User: The target is a bacterial DUF1667 domain-containing protein.

Target sequence: MKILTCIVCPVGCKIKIDEDGNIQGARCDRGVGFVKRELLSSERILTTTVKIEGGIVRVIPVKSSRPVSKNKLRDIVKRISNISVPAPINRGDVVYEDNDVKLVATRSVPEREDV

Starting minibinder sequence: SDYKEVINFLSQFGLDADEPNSVFVFGDKEYTISELADKLSKDKLDEAKKKIEENDDPAEAFLEVLE

Every structure and binding change here is a computer prediction, not a measurement.

The first candidate is V25I. The binder's strand residue V25 packs against the target's L46 and V77, and its backbone bonds to T47 and T48. Would predicted binding suffer?

Model: No, it would hold steady. I25 keeps those contacts and also reaches the target's L73, so there seems to be room for a larger side chain. The parent sequence, our best so far, remains the starting one.

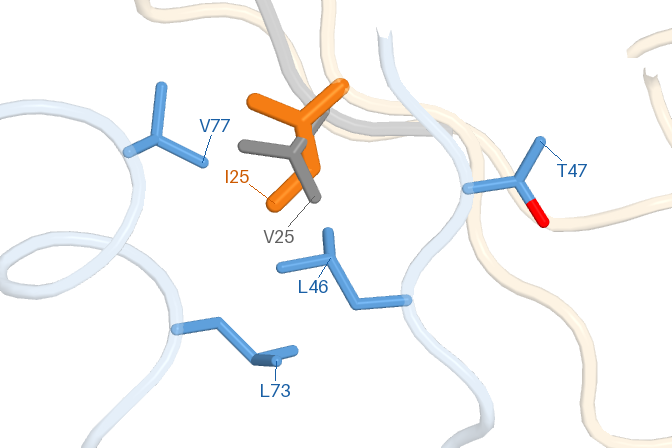
V25I beside the target's L46, T47, L73 and V77, with the old side chain gray, the new one orange and target residues blue. The close-ups each come from a single predicted structure, whose polar contacts are dashed; only those that persist from model to model count as bonds in the text.

User: The binder's S22 only grazes the target's I45. True or false: with S22K, predicted binding falls below the parent sequence's.

Model: True, and the model can no longer place the binder reliably. A long, charged lysine may disturb the neighboring strand pairing, though the old contact explains little.

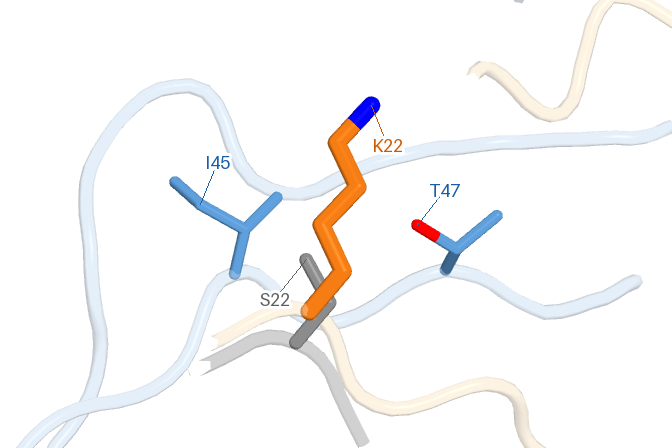
S22K near the target's I45 and T47.

User: The binder's I7 packs against the target's own I7, D28 makes a backbone hydrogen bond with the target's R74, and D57 brushes its V59. Any predicted penalty from I7V, D28H and D57S together?

Model: Yes, a penalty, with no dependable binding mode. Shortening a hydrophobic side chain or removing acids from beside an arginine-rich surface could hurt, but the effects cannot be separated.

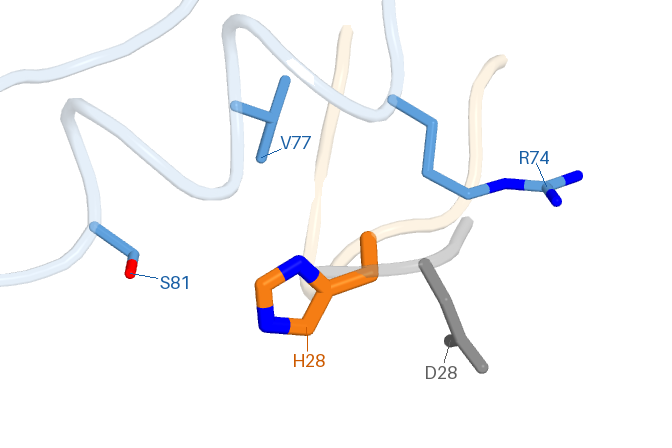
D28H with the target's R74, V77 and S81.

User: The binder's loop residue L15 rests on the target's T47. Should L15H bind worse than the parent sequence?

Model: No, it is predicted to bind about the same, so it is not kept. H15 touches the target's T47 and now P61, suggesting that a ring fits here.

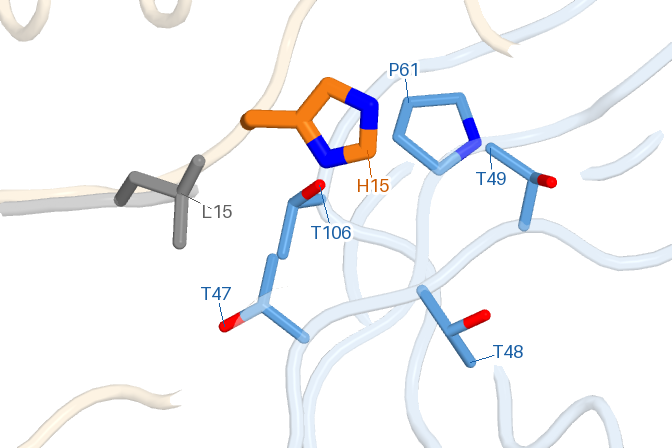
L15H by the target's T47, T49 and P61, with the old binder laid onto the new pose.

User: The binder's A17 skims the target's I7, F24 packs on T47 and T48, and D38 hydrogen-bonds to T5 and forms a salt bridge with K14. Claim: A17Q with F24S and D38Q improves predicted binding. Agree or disagree?

Model: Disagree; it is predicted to bind worse, and its placement is uncertain. Serine lacks the ring's packing surface and glutamine cannot form a salt bridge, so there are several plausible causes.

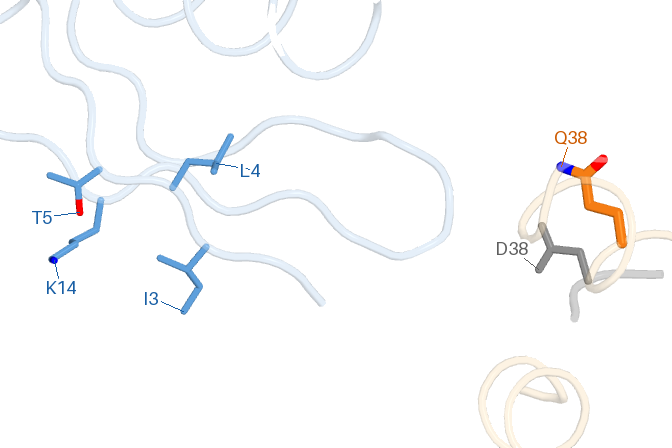
D38Q near the target's L4, T5 and K14.

User: The binder's G14 lightly touches the target's T47, K63 and T106, while D38 holds its T5 and K14. Does G14L with D38I sacrifice predicted binding strength?

Model: Yes, strength is sacrificed, and no convincing complex emerges. Leucine may crowd the loop, and isoleucine can make neither of the aspartate's polar bonds.

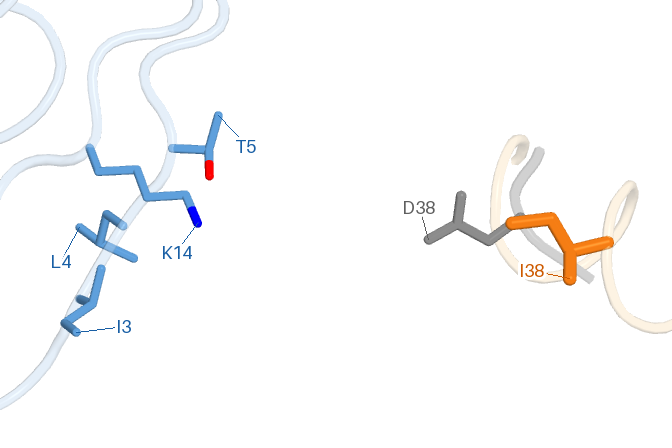
D38I facing the target's T5 and K14.

User: The binder's D16 has no consistent contact, F24 lies on the target's T47 and T48, and A37 grazes its I7. With D16V, F24T and A37M, would predicted binding suffer?

Model: Yes, it would, and the docking becomes unreliable. This is another loss with a small polar residue replacing F24, although the accompanying mutations could be responsible.

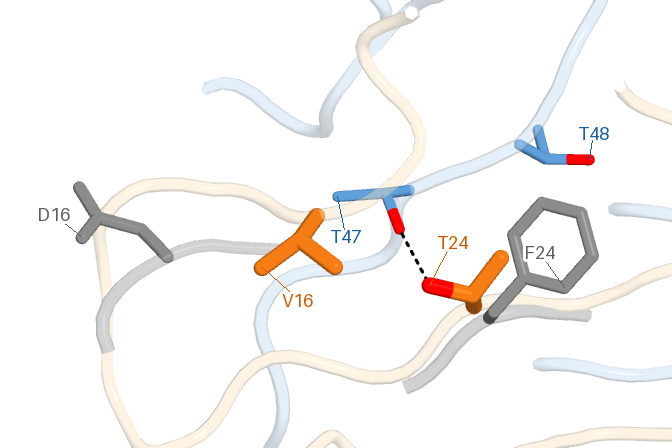
F24T and D16V with the target's T47 and T48.

User: The binder's V23 packs on the target's R44 and pairs backbones with I45 and T47. The binder's I7 and D28 meet the target's I7 and R74. True or false: I7T, V23P and D28N together weaken predicted binding.

Model: True, and the model finds no trustworthy arrangement. Proline has no backbone NH to donate, so V23P probably disrupts the strand pairing, but it is not tested alone.

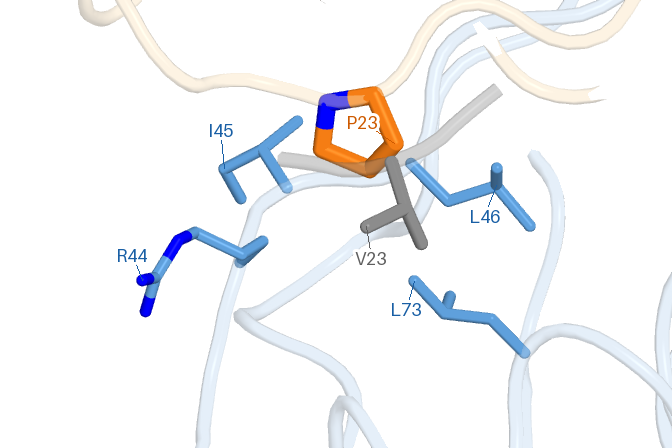
V23P against the target's R44, I45, L46 and L73.

User: The binder's D18 makes no lasting contact, V25 packs on the target's L46 and V77, and E30 just reaches its L73. Any predicted penalty from D18N, V25F and E30D?

Model: None, and no bonus either, so the parent sequence stays. F25 adds packing on the target's L73 and R74, D30 forms a salt bridge with R74, and N18 stays clear. Extra contacts do not guarantee a predicted gain.

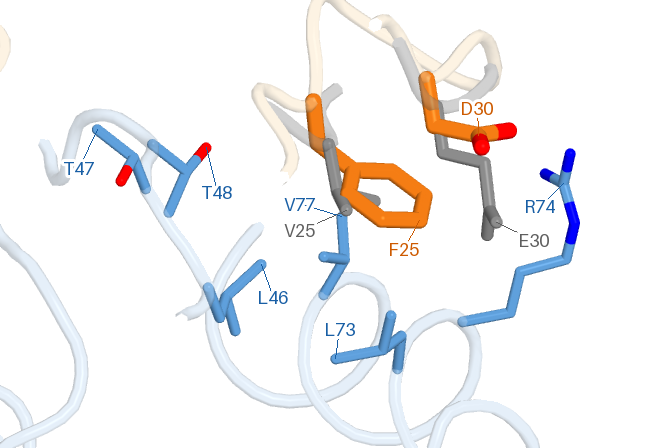
V25F and E30D among the target's L46, L73, R74 and V77.

User: Now G14I alone, at the binder glycine that brushes the target's T47, K63 and T106. Should it bind worse than the parent sequence?

Model: Yes, it is expected to bind worse, with no well-defined position on the target. Here the glycine substitution is isolated. The loop likely needs either the absence of a side chain or a backbone shape that glycine permits, which also fits the G14L candidate.

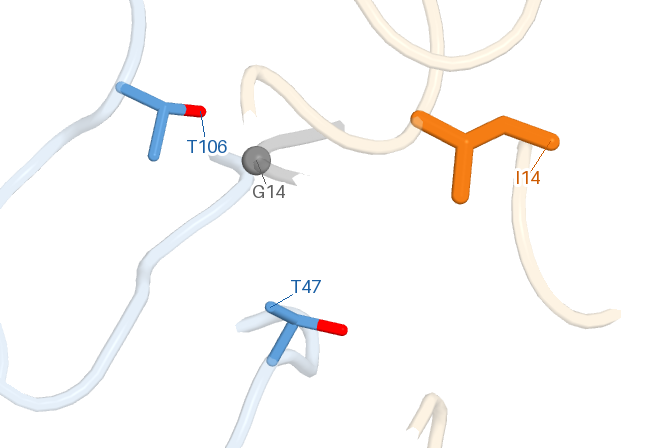
G14I near the target's T47 and T106, with the variant laid onto the earlier design's pose.

User: The binder's V25 packs on the target's L46 and V77, while S34 packs on L4 and F34 and hydrogen-bonds to the T5 backbone. Claim: V25I with S34K improves predicted binding. Agree or disagree?

Model: Disagree; predicted binding is worse and the binding mode is unresolved. V25I alone is neutral, which points to S34K. Lysine is probably too long for a spot where serine bonds closely to the target's backbone.

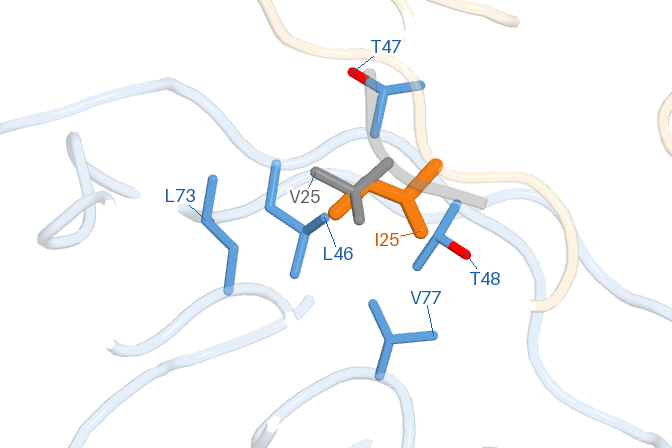
V25I with the target's L46, T47, L73 and V77.

User: The binder's G14 sits just beside the target's T47, K63 and T106, and P20 packs on its F34 and R37. Does G14F with P20E sacrifice predicted strength?

Model: Yes, strength is sacrificed, and the model cannot settle on a complex. That matches the other bulky replacements of G14, though losing the rigid proline may contribute.

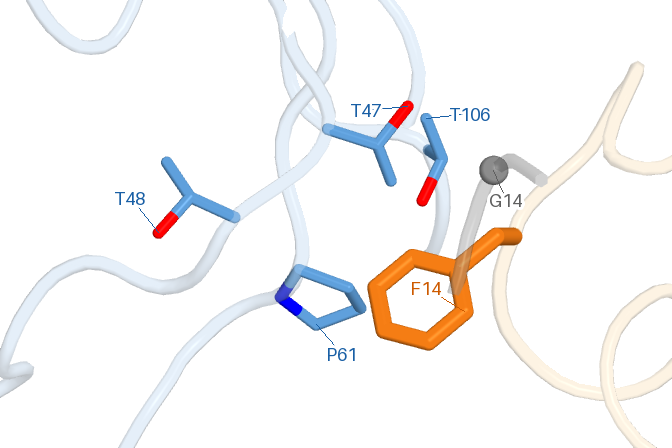
G14F by the target's T47, P61 and T106.

User: The binder's helix residue I33 packs on the target's I7. If I33A were made, would predicted binding suffer?

Model: No, it would hold steady, and the parent sequence is unchanged. A33 still touches the target's I7, so the larger side chain appears dispensable.

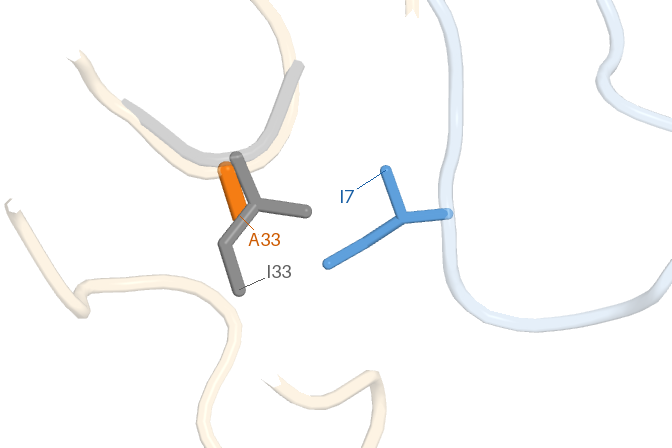
I33A next to the target's I7.

User: The binder's E30, on its second strand, only skims the target's L73. True or false: with E30F, predicted binding falls below the parent sequence's.

Model: False; it is predicted to bind better. F30 packs against L73, R74 and V77 on a target helix. The ring likely covers these hydrophobic side chains and the arginine's stalk better than an acid can. E30F enters the parent sequence.

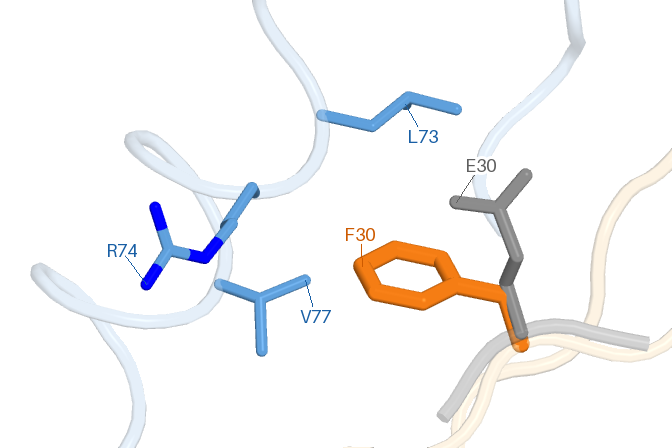
E30F with the target's L73, R74 and V77.

User: In this parent sequence, V23 packs on the target's R44, L46 and L73 and pairs with I45 and T47, while the binder's L63 has no regular target contact. Any predicted penalty from V23I with L63V?

Model: None; it's a bonus, and both are carried forward. I23 keeps the same partners, V63 stays off the interface, and the binder's A59 packs on the target's T49. Isoleucine may fill its site more snugly, but an indirect effect of L63V is also possible.

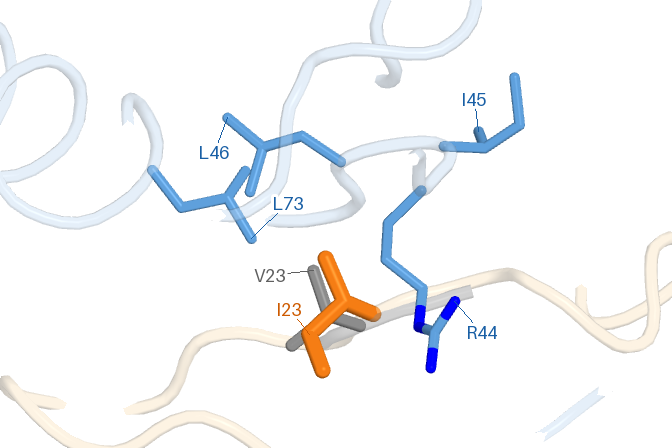
V23I among the target's R44, I45, L46 and L73.

User: The binder's Y3 packs on the target's T5, I7, C9, P10 and G12 and bonds to the C9 backbone. Its S11 makes a backbone hydrogen bond with the target's R107, and I23 packs on R44, L46 and L73. Should Y3M, S11E and I23H together bind worse?

Model: Yes, they are predicted to bind worse than the parent sequence. M3 retains only the target's P10 and G12, E11 loses R107, and H23 keeps the strand pairing but loses L46. Reduced packing is a plausible cause, though no single mutation can be blamed.

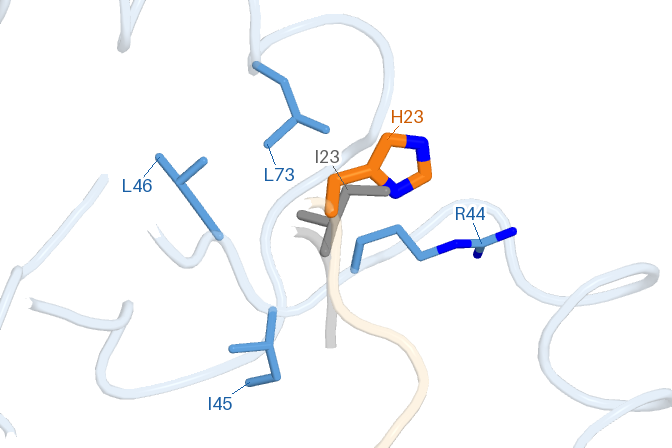
I23H beside the target's R44, I45, L46 and L73.

User: The binder's Q12 and D57 make only glancing contact with the target's R107 and V59, respectively. Claim: Q12G with D57N improves predicted binding. Agree or disagree?

Model: Disagree; predicted binding is worse. G12 has no steady contact and N57 still grazes the target's V59, which explains little. Glycine may loosen the binder's first helix, where Y3 loses its bond to the target's C9.

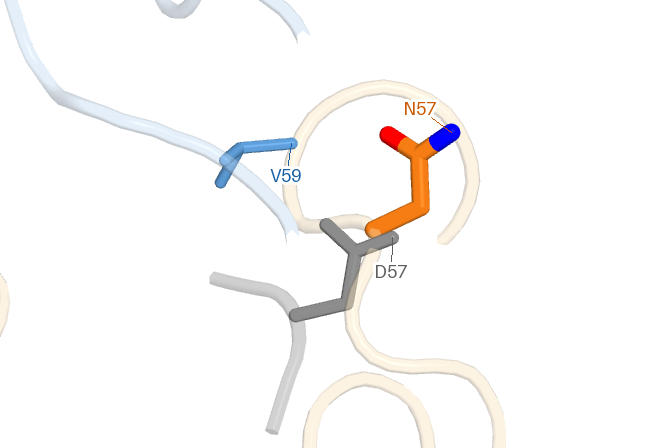
D57N near the target's V59.

User: The binder's S11 bonds to the target's R107, L15 rests on T47, and P58 packs on V59. Do S11N, L15F and P58I together sacrifice predicted strength?

Model: No, predicted strength improves greatly, and all three join the parent sequence. F15 spans the target's T47, T49 and P61, while N11 loses its contact and I58 only brushes T49 and V59. The binder's D16 also gains a salt bridge with the target's K63. Broader hydrophobic packing by F15 is an appealing explanation, but it is not isolated, and histidine's ring brings no gain there.

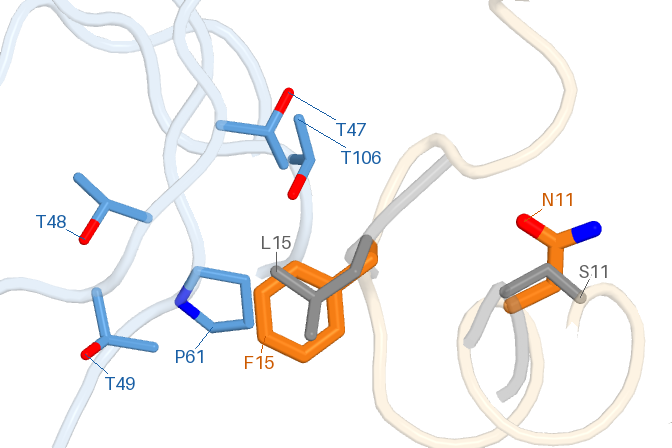
L15F and S11N with the target's T47, T49, P61 and T106.

User: The binder's Y3 now packs on the target's I7 and P10 and bonds to C9. Its N21 hydrogen-bonds to the target's E43 and R44 and pairs with I45, and F24 rests on T47. With Y3I, N21V and F24L, would predicted binding suffer?

Model: Yes, severely. I3 touches the target's T5, I7 and G12 but loses C9 and P10. V21 keeps only the backbone pairing, while L24 still meets T47. The lost hydrogen bonds are likely contributors, though the mutations remain entangled.

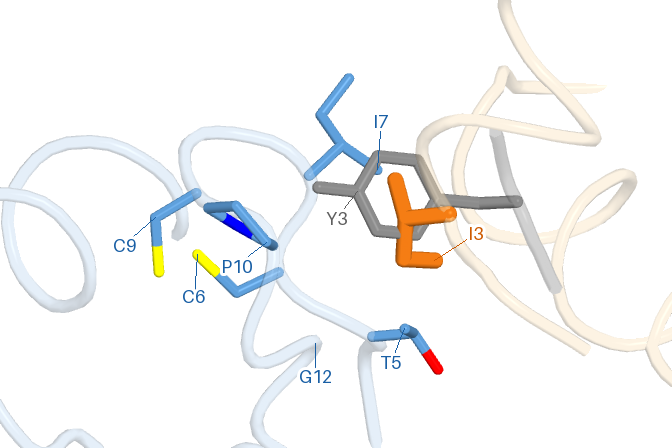
Y3I along the target's T5, I7, C9, P10 and G12.

User: Which design is best overall, and what does this target want from a binder?

Model: The best carries S11N, L15F, V23I, E30F, P58I and L63V. It is predicted to bind far better than the start, with a confidently modelled interface.

Its sequence is: SDYKEVINFLNQFGFDADEPNSIFVFGDKFYTISELADKLSKDKLDEAKKKIEENDDIAEAFVEVLE

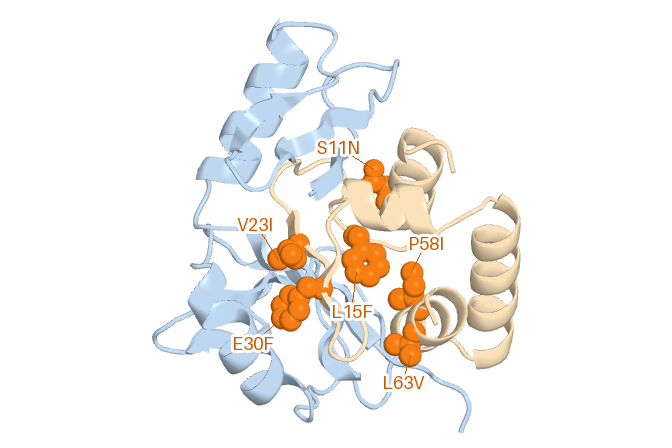
The final complex, with the target pale blue, the binder pale orange and side chains that differ from the start as orange spheres.

The predictions favor a binder whose N21, I23 and V25 pair their backbones with the target's strand from I45 to T48, flanked by hydrophobic packing. The clearest gain is phenylalanine at binder position 30, against the target's L73, R74 and V77. Isoleucine at 23, by the target's L46, and phenylalanine at 15, over its T47, T49 and P61, belong to improved combinations. Position 25 tolerates larger hydrophobic residues, and 33 tolerates alanine.

They also favor keeping the binder's Y3 at the target's C9 and P10, polar N21 by R44, F24 on T47, a small hydrogen-bonding S34 by T5, and acidic D38 by K14, although that evidence comes from combined mutations. They disfavor bulk at binder position 14, lysine at 22 or 34, and probably proline within the pairing strand.